Scientist: The target is a putative transcriptional regulator from Gynuella sunshinyii.

Target sequence: MRKQLPDNIHLNIFPLPPVLSQQQFSEYVGVSSDTVRGWVEQRTLPTIKIGRQRYINIVGLTDALNNGKSRFCKGDYKS

Starting nanobody: QVQLQESGGGLVQAGSSLRLACAATGSTSSIIITGWYRQAPGKQRGMVAIIDRRGQTAYADSVKGRFTISRDNAKNTVYLQMNSLKPEDTATYYCHALVLDYGDDGFTLESYWGQGTQVTVSS

Backbone model:
Amino acid sequence: MRKQLPDNIHLNIFPLPPVLSQQQFSEYVGVSSDTVRGWVEQRTLPTIKIGRQRYINIVGLTDALNNGKSRFCKGDYKS
Amino acid sequence: QVQLQESGGGLVQAGSSLRLACAATGSTSSIIITGWYRQAPGKQRGMVAIIDRRGQTAYADSVKGRFTISRDNAKNTVYLQMNSLKPEDTATYYCHALVLDYGDDGFTLESYWGQGTQVTVSS
Repeated sequence: MRKQLPDNIHLNIFPLPPVLSQQQFSEYVGVSSDTVRGWVEQRTLPTIKIGRQRYINIVGLTDALNNGKSRFCKGDYKS
Repeated sequence: QVQLQESGGGLVQAGSSLRLACAATGSTSSIIITGWYRQAPGKQRGMVAIIDRRGQTAYADSVKGRFTISRDNAKNTVYLQMNSLKPEDTATYYCHALVLDYGDDGFTLESYWGQGTQVTVSS
């Protein structure tokens, strides 16, 4: 039987802003800024480019969680 | 890797207060959001209150002004103070933690749940 997770993953992370800098995200989750930069470079999580900088797309991350994604791998967000 | 234990539920009359506690053990430094969800029979499990690592909070509209989430970092315990309880607050209350773990090929964001504690509010 396939386990459906959408109601089990109706997670709310509203306290976080919809877009975070890589440094802000590293502080929020307790991971080094170098590690977050690696995730961004390897397309491991959703990001958005604003000007010359690439930011963490918190809305995209929340949507992924609520669609049942829990494992974020290198290349998952390649265009 | 994270275990959650709820306590503090019970049977109370409308207008009463209860305080729920959720004690976390294990890899608690990896928790990024902790919160309370509730589920009444025949309904979906819904968010009640959440608190992030920086202490920012969010509440369901139905509990704003009546419920307060707080955290004691020294005890790795999150509390839900429930005031002015109503019969519609009757539910099983679950503690939830969202945990970030990472390794060679990226990271995970995993949910951990307690077993639930029953809150029953009689009129």

Colleague: Every structure and binding outcome here is a computed prediction, with nothing measured in an assay.

Scientist: Numbering sequentially along each chain, the first variant changes the binder's isoleucine 33 to leucine, tyrosine 102 to tryptophan and aspartate 104 to phenylalanine. What happens?

Colleague: Predicted binding is about the same, so the starting design remains our baseline. Leu33 in CDR1 still meets the target's Ile13, and Trp102 in CDR3 covers the target's Val31, Thr35 and Trp39 as tyrosine does. Both changes are conservative, while Phe104 finds no steady partner.

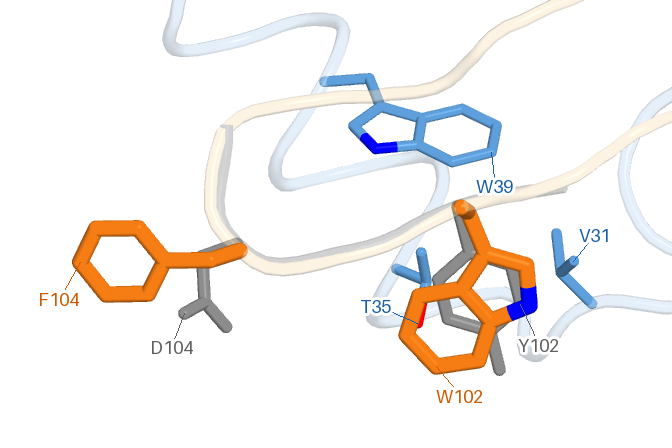
Tyrosine 102 to tryptophan and aspartate 104 to phenylalanine, with old side chains gray, new ones orange, and target Val31, Thr35 and Trp39 blue. In every panel, a dashed line is a polar contact in that particular model; some don't hold up in repeat predictions, and the text doesn't count them.

Scientist: What about threonine 57 to valine, in CDR2?

Colleague: Predicted affinity holds level, and the baseline stays. Either side chain only grazes the target's Pro15, so trading a hydroxyl for a methyl probably matters little here.

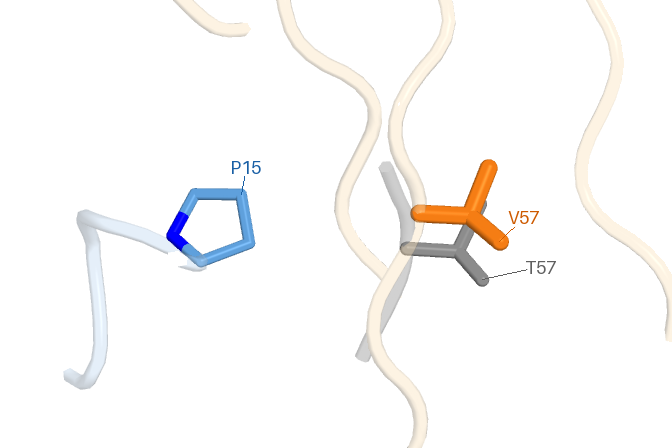
Threonine 57 to valine, shown with target Pro15.

Scientist: And leucine 98 to asparagine, in CDR3?

Colleague: Predicted binding is weaker, so leucine is kept. Leu98 lightly touches the target's Ile13 and Leu65, whereas Asn98 brushes its His10 and Leu11. The pose shifts, and the binder's Arg53 loses a hydrogen bond to the backbone of target Tyr28. A polar amide may be poorly suited to these hydrophobic surroundings, even where direct contact is slight.

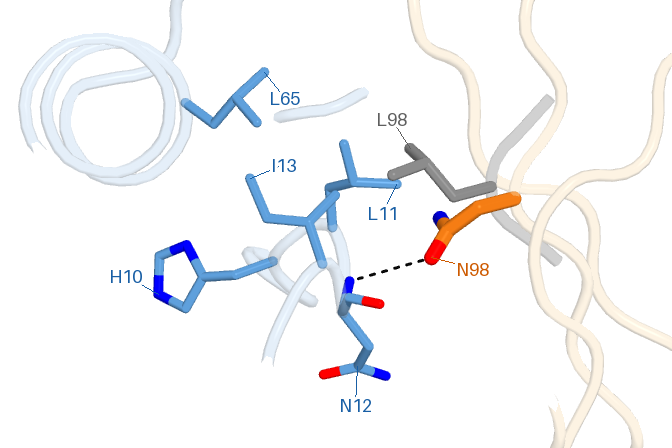
Leucine 98 to asparagine, with target His10, Leu11, Asn12, Ile13 and Leu65.

Scientist: How does tyrosine 102 to phenylalanine fare on its own?

Colleague: It is about as likely to bind, by the model, and is not adopted. Without its hydroxyl, the ring loses the target's Thr35 but still lies against its Val31 and Trp39. That suggests the aromatic surface matters more than the polar tip.

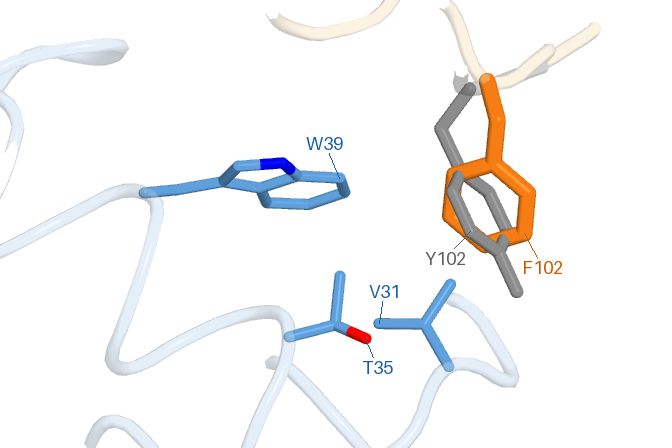
Tyrosine 102 to phenylalanine, with target Val31, Thr35 and Trp39.

Scientist: Suppose we combine arginine 54 to aspartate, aspartate 104 to phenylalanine and leucine 109 to valine.

Colleague: The modelled interface deteriorates, and the baseline stands. In CDR3, Leu109 reaches the target's Leu61, Leu65 and Phe72. The shorter valine retains only Leu65 among these, though its backbone still bonds to target Ser70. In CDR2, Asp54 gives up most of arginine's contact with target Tyr28. Either loss could contribute, and this variant cannot separate them.

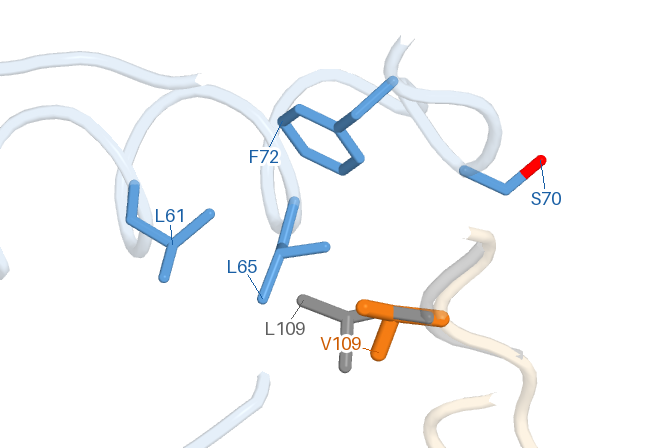
Leucine 109 to valine, with target Leu61, Leu65, Ser70 and Phe72.

Scientist: What comes of isoleucine 32 to tyrosine, isoleucine 33 to arginine and leucine 109 to lysine?

Colleague: This variant is far less likely to bind, by the model, and is dropped. It cannot be placed reliably on the target, so its contacts are unknown. In the baseline, Ile32 and Ile33 rest against target Val29 and Ile13, and Leu109 occupies a hydrophobic patch. Burying positive charges could be costly, as could the bulk of tyrosine, but no single change can be blamed.

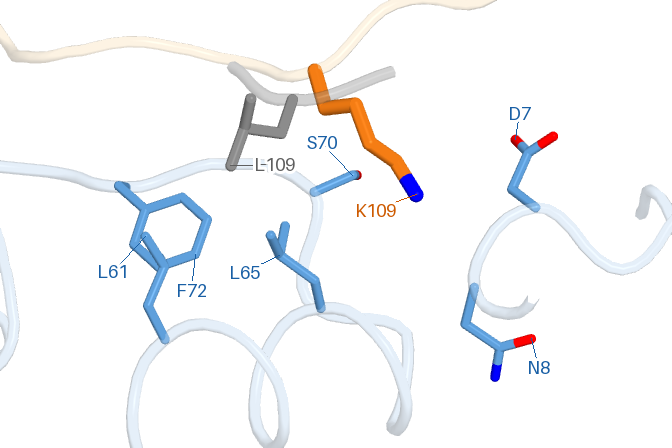
Leucine 109 to lysine, with target residues including Leu61, Leu65, Ser70 and Phe72.

Scientist: And arginine 53 to methionine, aspartate 105 to glutamine and phenylalanine 107 to serine?

Colleague: Predicted affinity decreases sharply, so none is retained. Again, no trustworthy pose emerges. In the baseline, Phe107 of CDR3 nestles among the target's Trp39, Thr44, Leu45 and Phe72, a space serine is too small to fill. Glutamine cannot reproduce Asp105's salt bridge to target Arg71, and methionine's side chain cannot donate hydrogen bonds to the target backbone at Glu27 and Tyr28, where Arg53 bonds. Any of these may contribute.

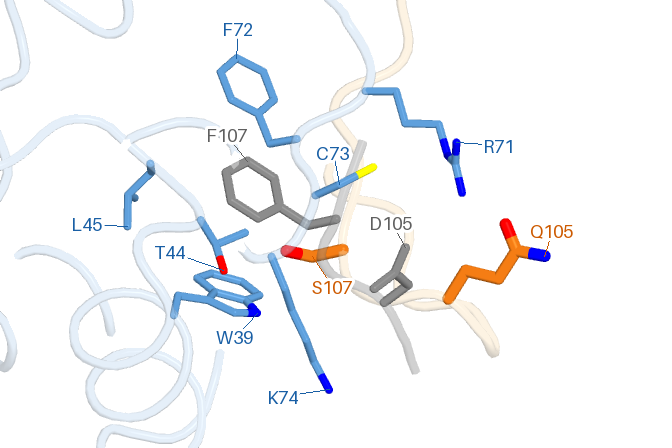
Phenylalanine 107 to serine and aspartate 105 to glutamine, overlaid on the baseline pose, with target residues including Trp39, Leu45, Arg71 and Phe72.

Scientist: What does isoleucine 50 to histidine do in CDR2?

Colleague: It leaves predicted binding essentially unchanged, and isoleucine stays. Histidine preserves the contact with target Pro15, adds target Ile13 and hydrogen bonds to the target backbone at Asn12. The contacts do not explain why these additions bring no gain.

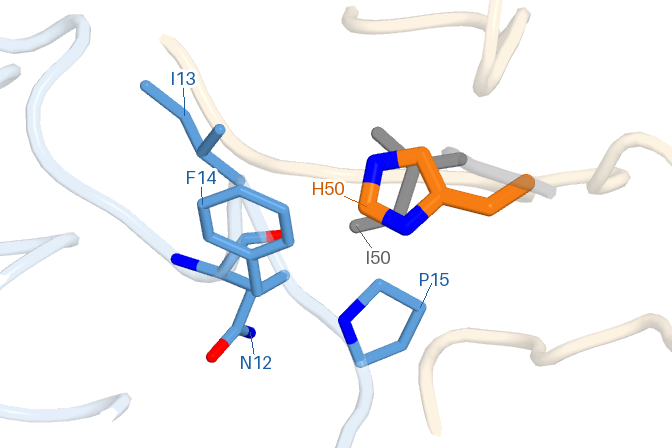
Isoleucine 50 to histidine, with target Asn12, Ile13, Phe14 and Pro15.

Scientist: Within CDR3, how about leucine 100 to tryptophan, threonine 108 to methionine and glutamate 110 to aspartate?

Colleague: Together they are predicted to diminish binding greatly, and are set aside. Leu100 lies against target Val29 and Trp39, while Trp100 meets target Phe25 and Val29 in a shifted pose. Met108 keeps threonine's contact with target Arg71, and Asp110 loses a faint touch on target Ser70. The large indole may force the rearrangement, though it is not tested alone.

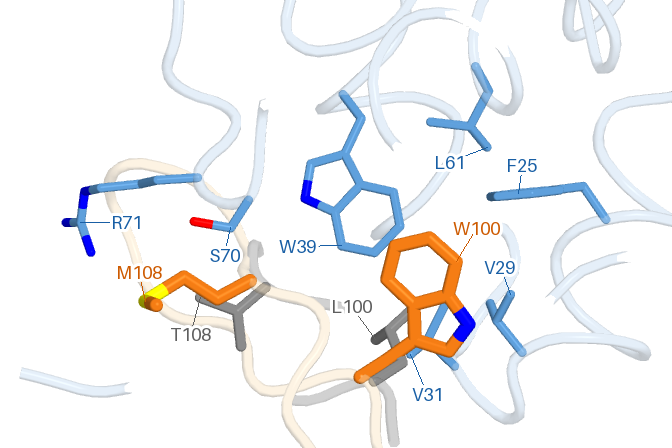
Leucine 100 to tryptophan and threonine 108 to methionine, with target residues including Phe25, Val29, Trp39 and Arg71.

Scientist: What happens with isoleucine 32 to valine, arginine 54 to phenylalanine and glutamate 110 to tyrosine?

Colleague: Predicted affinity is much the same, so the baseline holds. Position 32 trades target Val29 for Tyr28, Phe54 leans on target Glu27 and Tyr28, and Tyr110 has no lasting contact. The binder's Leu109 also loses target Leu61 and Phe72, suggesting that those particular contacts are dispensable.

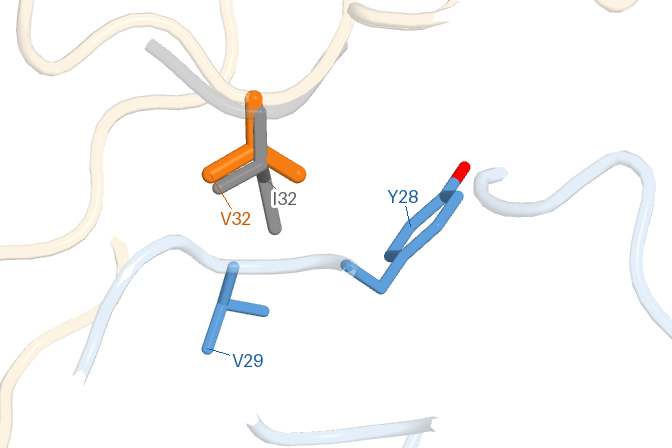
Isoleucine 32 to valine, with target Tyr28 and Val29.

Scientist: And arginine 54 to valine alone?

Colleague: The modelled interface is neither better nor worse, and arginine remains. Valine only skims the target's Glu27 and Tyr28, so arginine's closer contact with Tyr28 seems to contribute little.

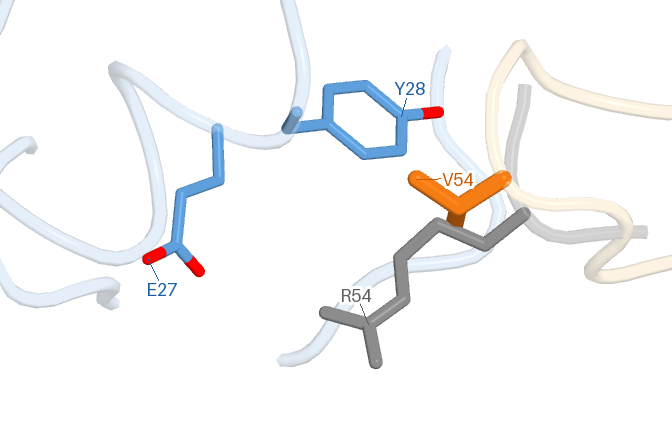
Arginine 54 to valine, with target Glu27 and Tyr28.

Scientist: What about glutamine 56 to leucine, aspartate 104 to serine and glycine 106 to aspartate?

Colleague: Predicted binding is stronger, and this variant becomes the baseline. Gly106 in CDR3 hardly engages the target, but Asp106 forms a salt bridge with its Arg71, contacts its Cys73 and hydrogen bonds to its backbone at Lys74. The binder's neighbouring Asp105 gains a backbone hydrogen bond to target Thr44. Leu56 meets target Pro15 as glutamine does, and Ser104 just brushes target Trp39. The new charge pairing is a plausible cause, but the gain belongs to the changes as a group.

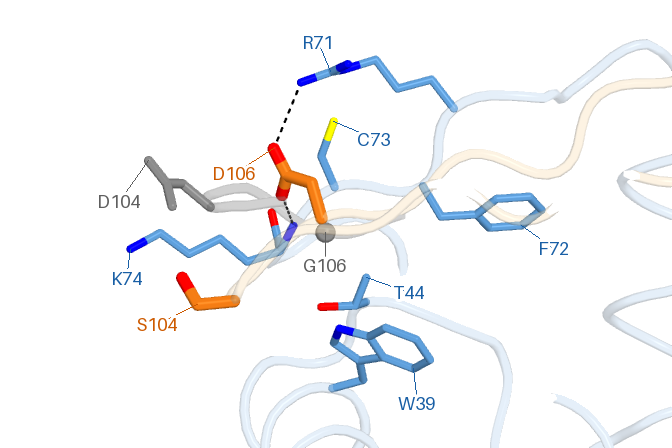
Glycine 106 to aspartate and aspartate 104 to serine, with target residues including Trp39, Arg71, Cys73 and Lys74.

Scientist: From that baseline, what does isoleucine 33 to glutamine do?

Colleague: It is predicted to boost binding and is carried forward. In the design it replaces, Ile33 sits against the target's Ile13, Phe14 and Tyr28. Glutamine instead hydrogen bonds to the backbone of that Ile13 and to Tyr28, although some framework contacts fall away. A neutral amide appears to satisfy polar groups that neither isoleucine nor leucine can, without the charge arginine brings.

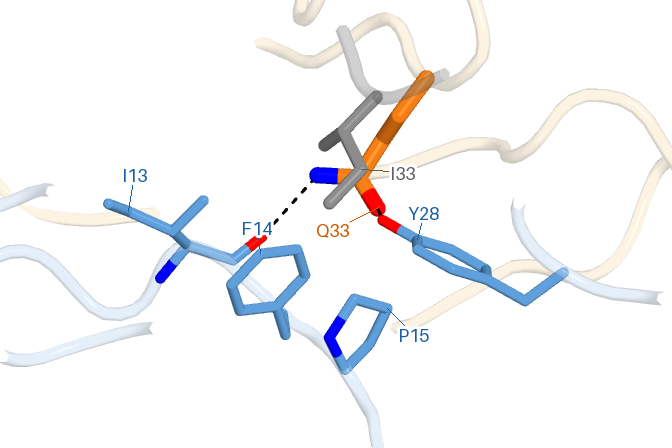
Isoleucine 33 to glutamine, with target Ile13, Phe14, Pro15 and Tyr28.

Scientist: With Gln33 in place, how does serine 104 to proline fare?

Colleague: Predicted affinity hardly moves, so serine stays. Both residues make only glancing contact with target Trp39, and the loop apparently accommodates proline's restricted backbone.

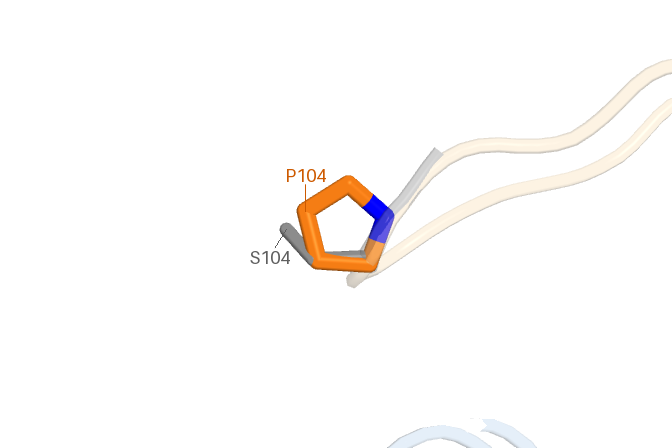
Serine 104 to proline in the binder.

Scientist: And next door, glycine 103 to serine?

Colleague: There is no appreciable difference in predicted binding, and glycine is kept. The hydrogen bond to target Trp39 comes from the binder's backbone, which either residue supplies.

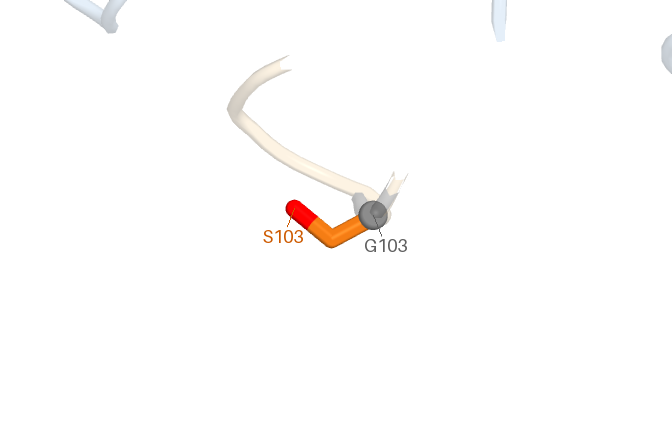
Glycine 103 to serine in the binder.

Scientist: What about leucine 109 to phenylalanine?

Colleague: Predicted affinity decreases, so leucine remains. In this baseline, Leu109 contacts target Phe14 and Leu65. Phenylalanine keeps both and adds target Val29 and Leu61, but the binder's Gly103 and Asp105 lose their backbone hydrogen bonds to target Trp39 and Thr44. The larger ring may gain local contact by displacing the rest of CDR3.

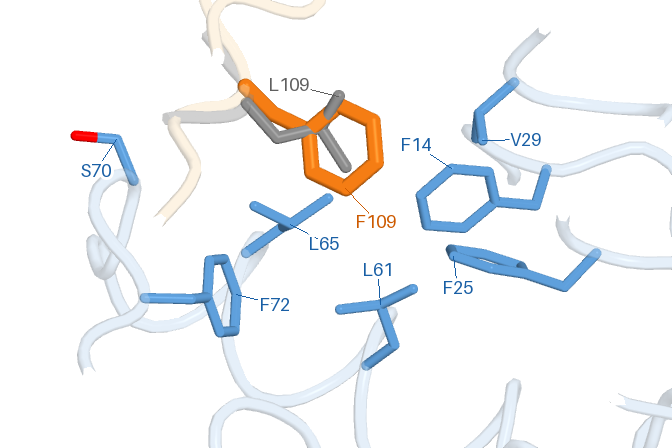
Leucine 109 to phenylalanine, with target residues including Phe14, Val29, Leu61 and Leu65.

Scientist: Which design comes out best overall?

Colleague: The one combining isoleucine 33 to glutamine, glutamine 56 to leucine, aspartate 104 to serine and glycine 106 to aspartate. Its predicted binding is stronger than the starting design's, and its interface is modelled with confidence.

Final sequence: QVQLQESGGGLVQAGSSLRLACAATGSTSSIIQTGWYRQAPGKQRGMVAIIDRRGLTAYADSVKGRFTISRDNAKNTVYLQMNSLKPEDTATYYCHALVLDYGSDDFTLESYWGQGTQVTVSS

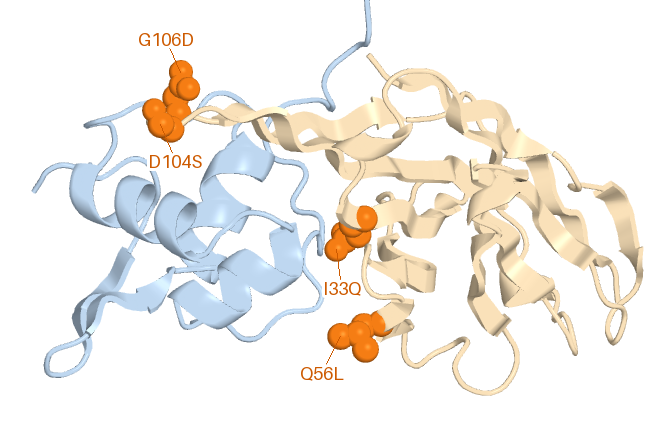
The whole final complex, with the target pale blue, the binder pale orange and side chains that differ from the start as orange spheres.

Scientist: So what does this target want from a binder?

Colleague: The predictions favor a CDR3 that combines hydrophobic fit with backbone pairing. Phe107 sits among target Trp39, Leu45 and Phe72, an aromatic residue at 102 covers target Val31 and Trp39, and leucines at 98, 100 and 109 meet nonpolar surface. Binder positions 105, 107 and 109 pair with the target backbone at Lys74, Phe72 and Ser70.

They also favor well-placed polar groups: an aspartate facing target Arg71, here at 106, Arg53 bonding to the target backbone at Glu27, and glutamine at 33, the only gain traced to a single change. Binder positions 50, 54, 57, 103 and 104 tolerate the single changes tried, without predicted benefit.

The predictions argue against asparagine at 98 and phenylalanine at 109. With less certainty, because the changes come in groups, they also discourage positive charge at 33 or 109, valine at 109, tryptophan at 100 and removing the ring at 107.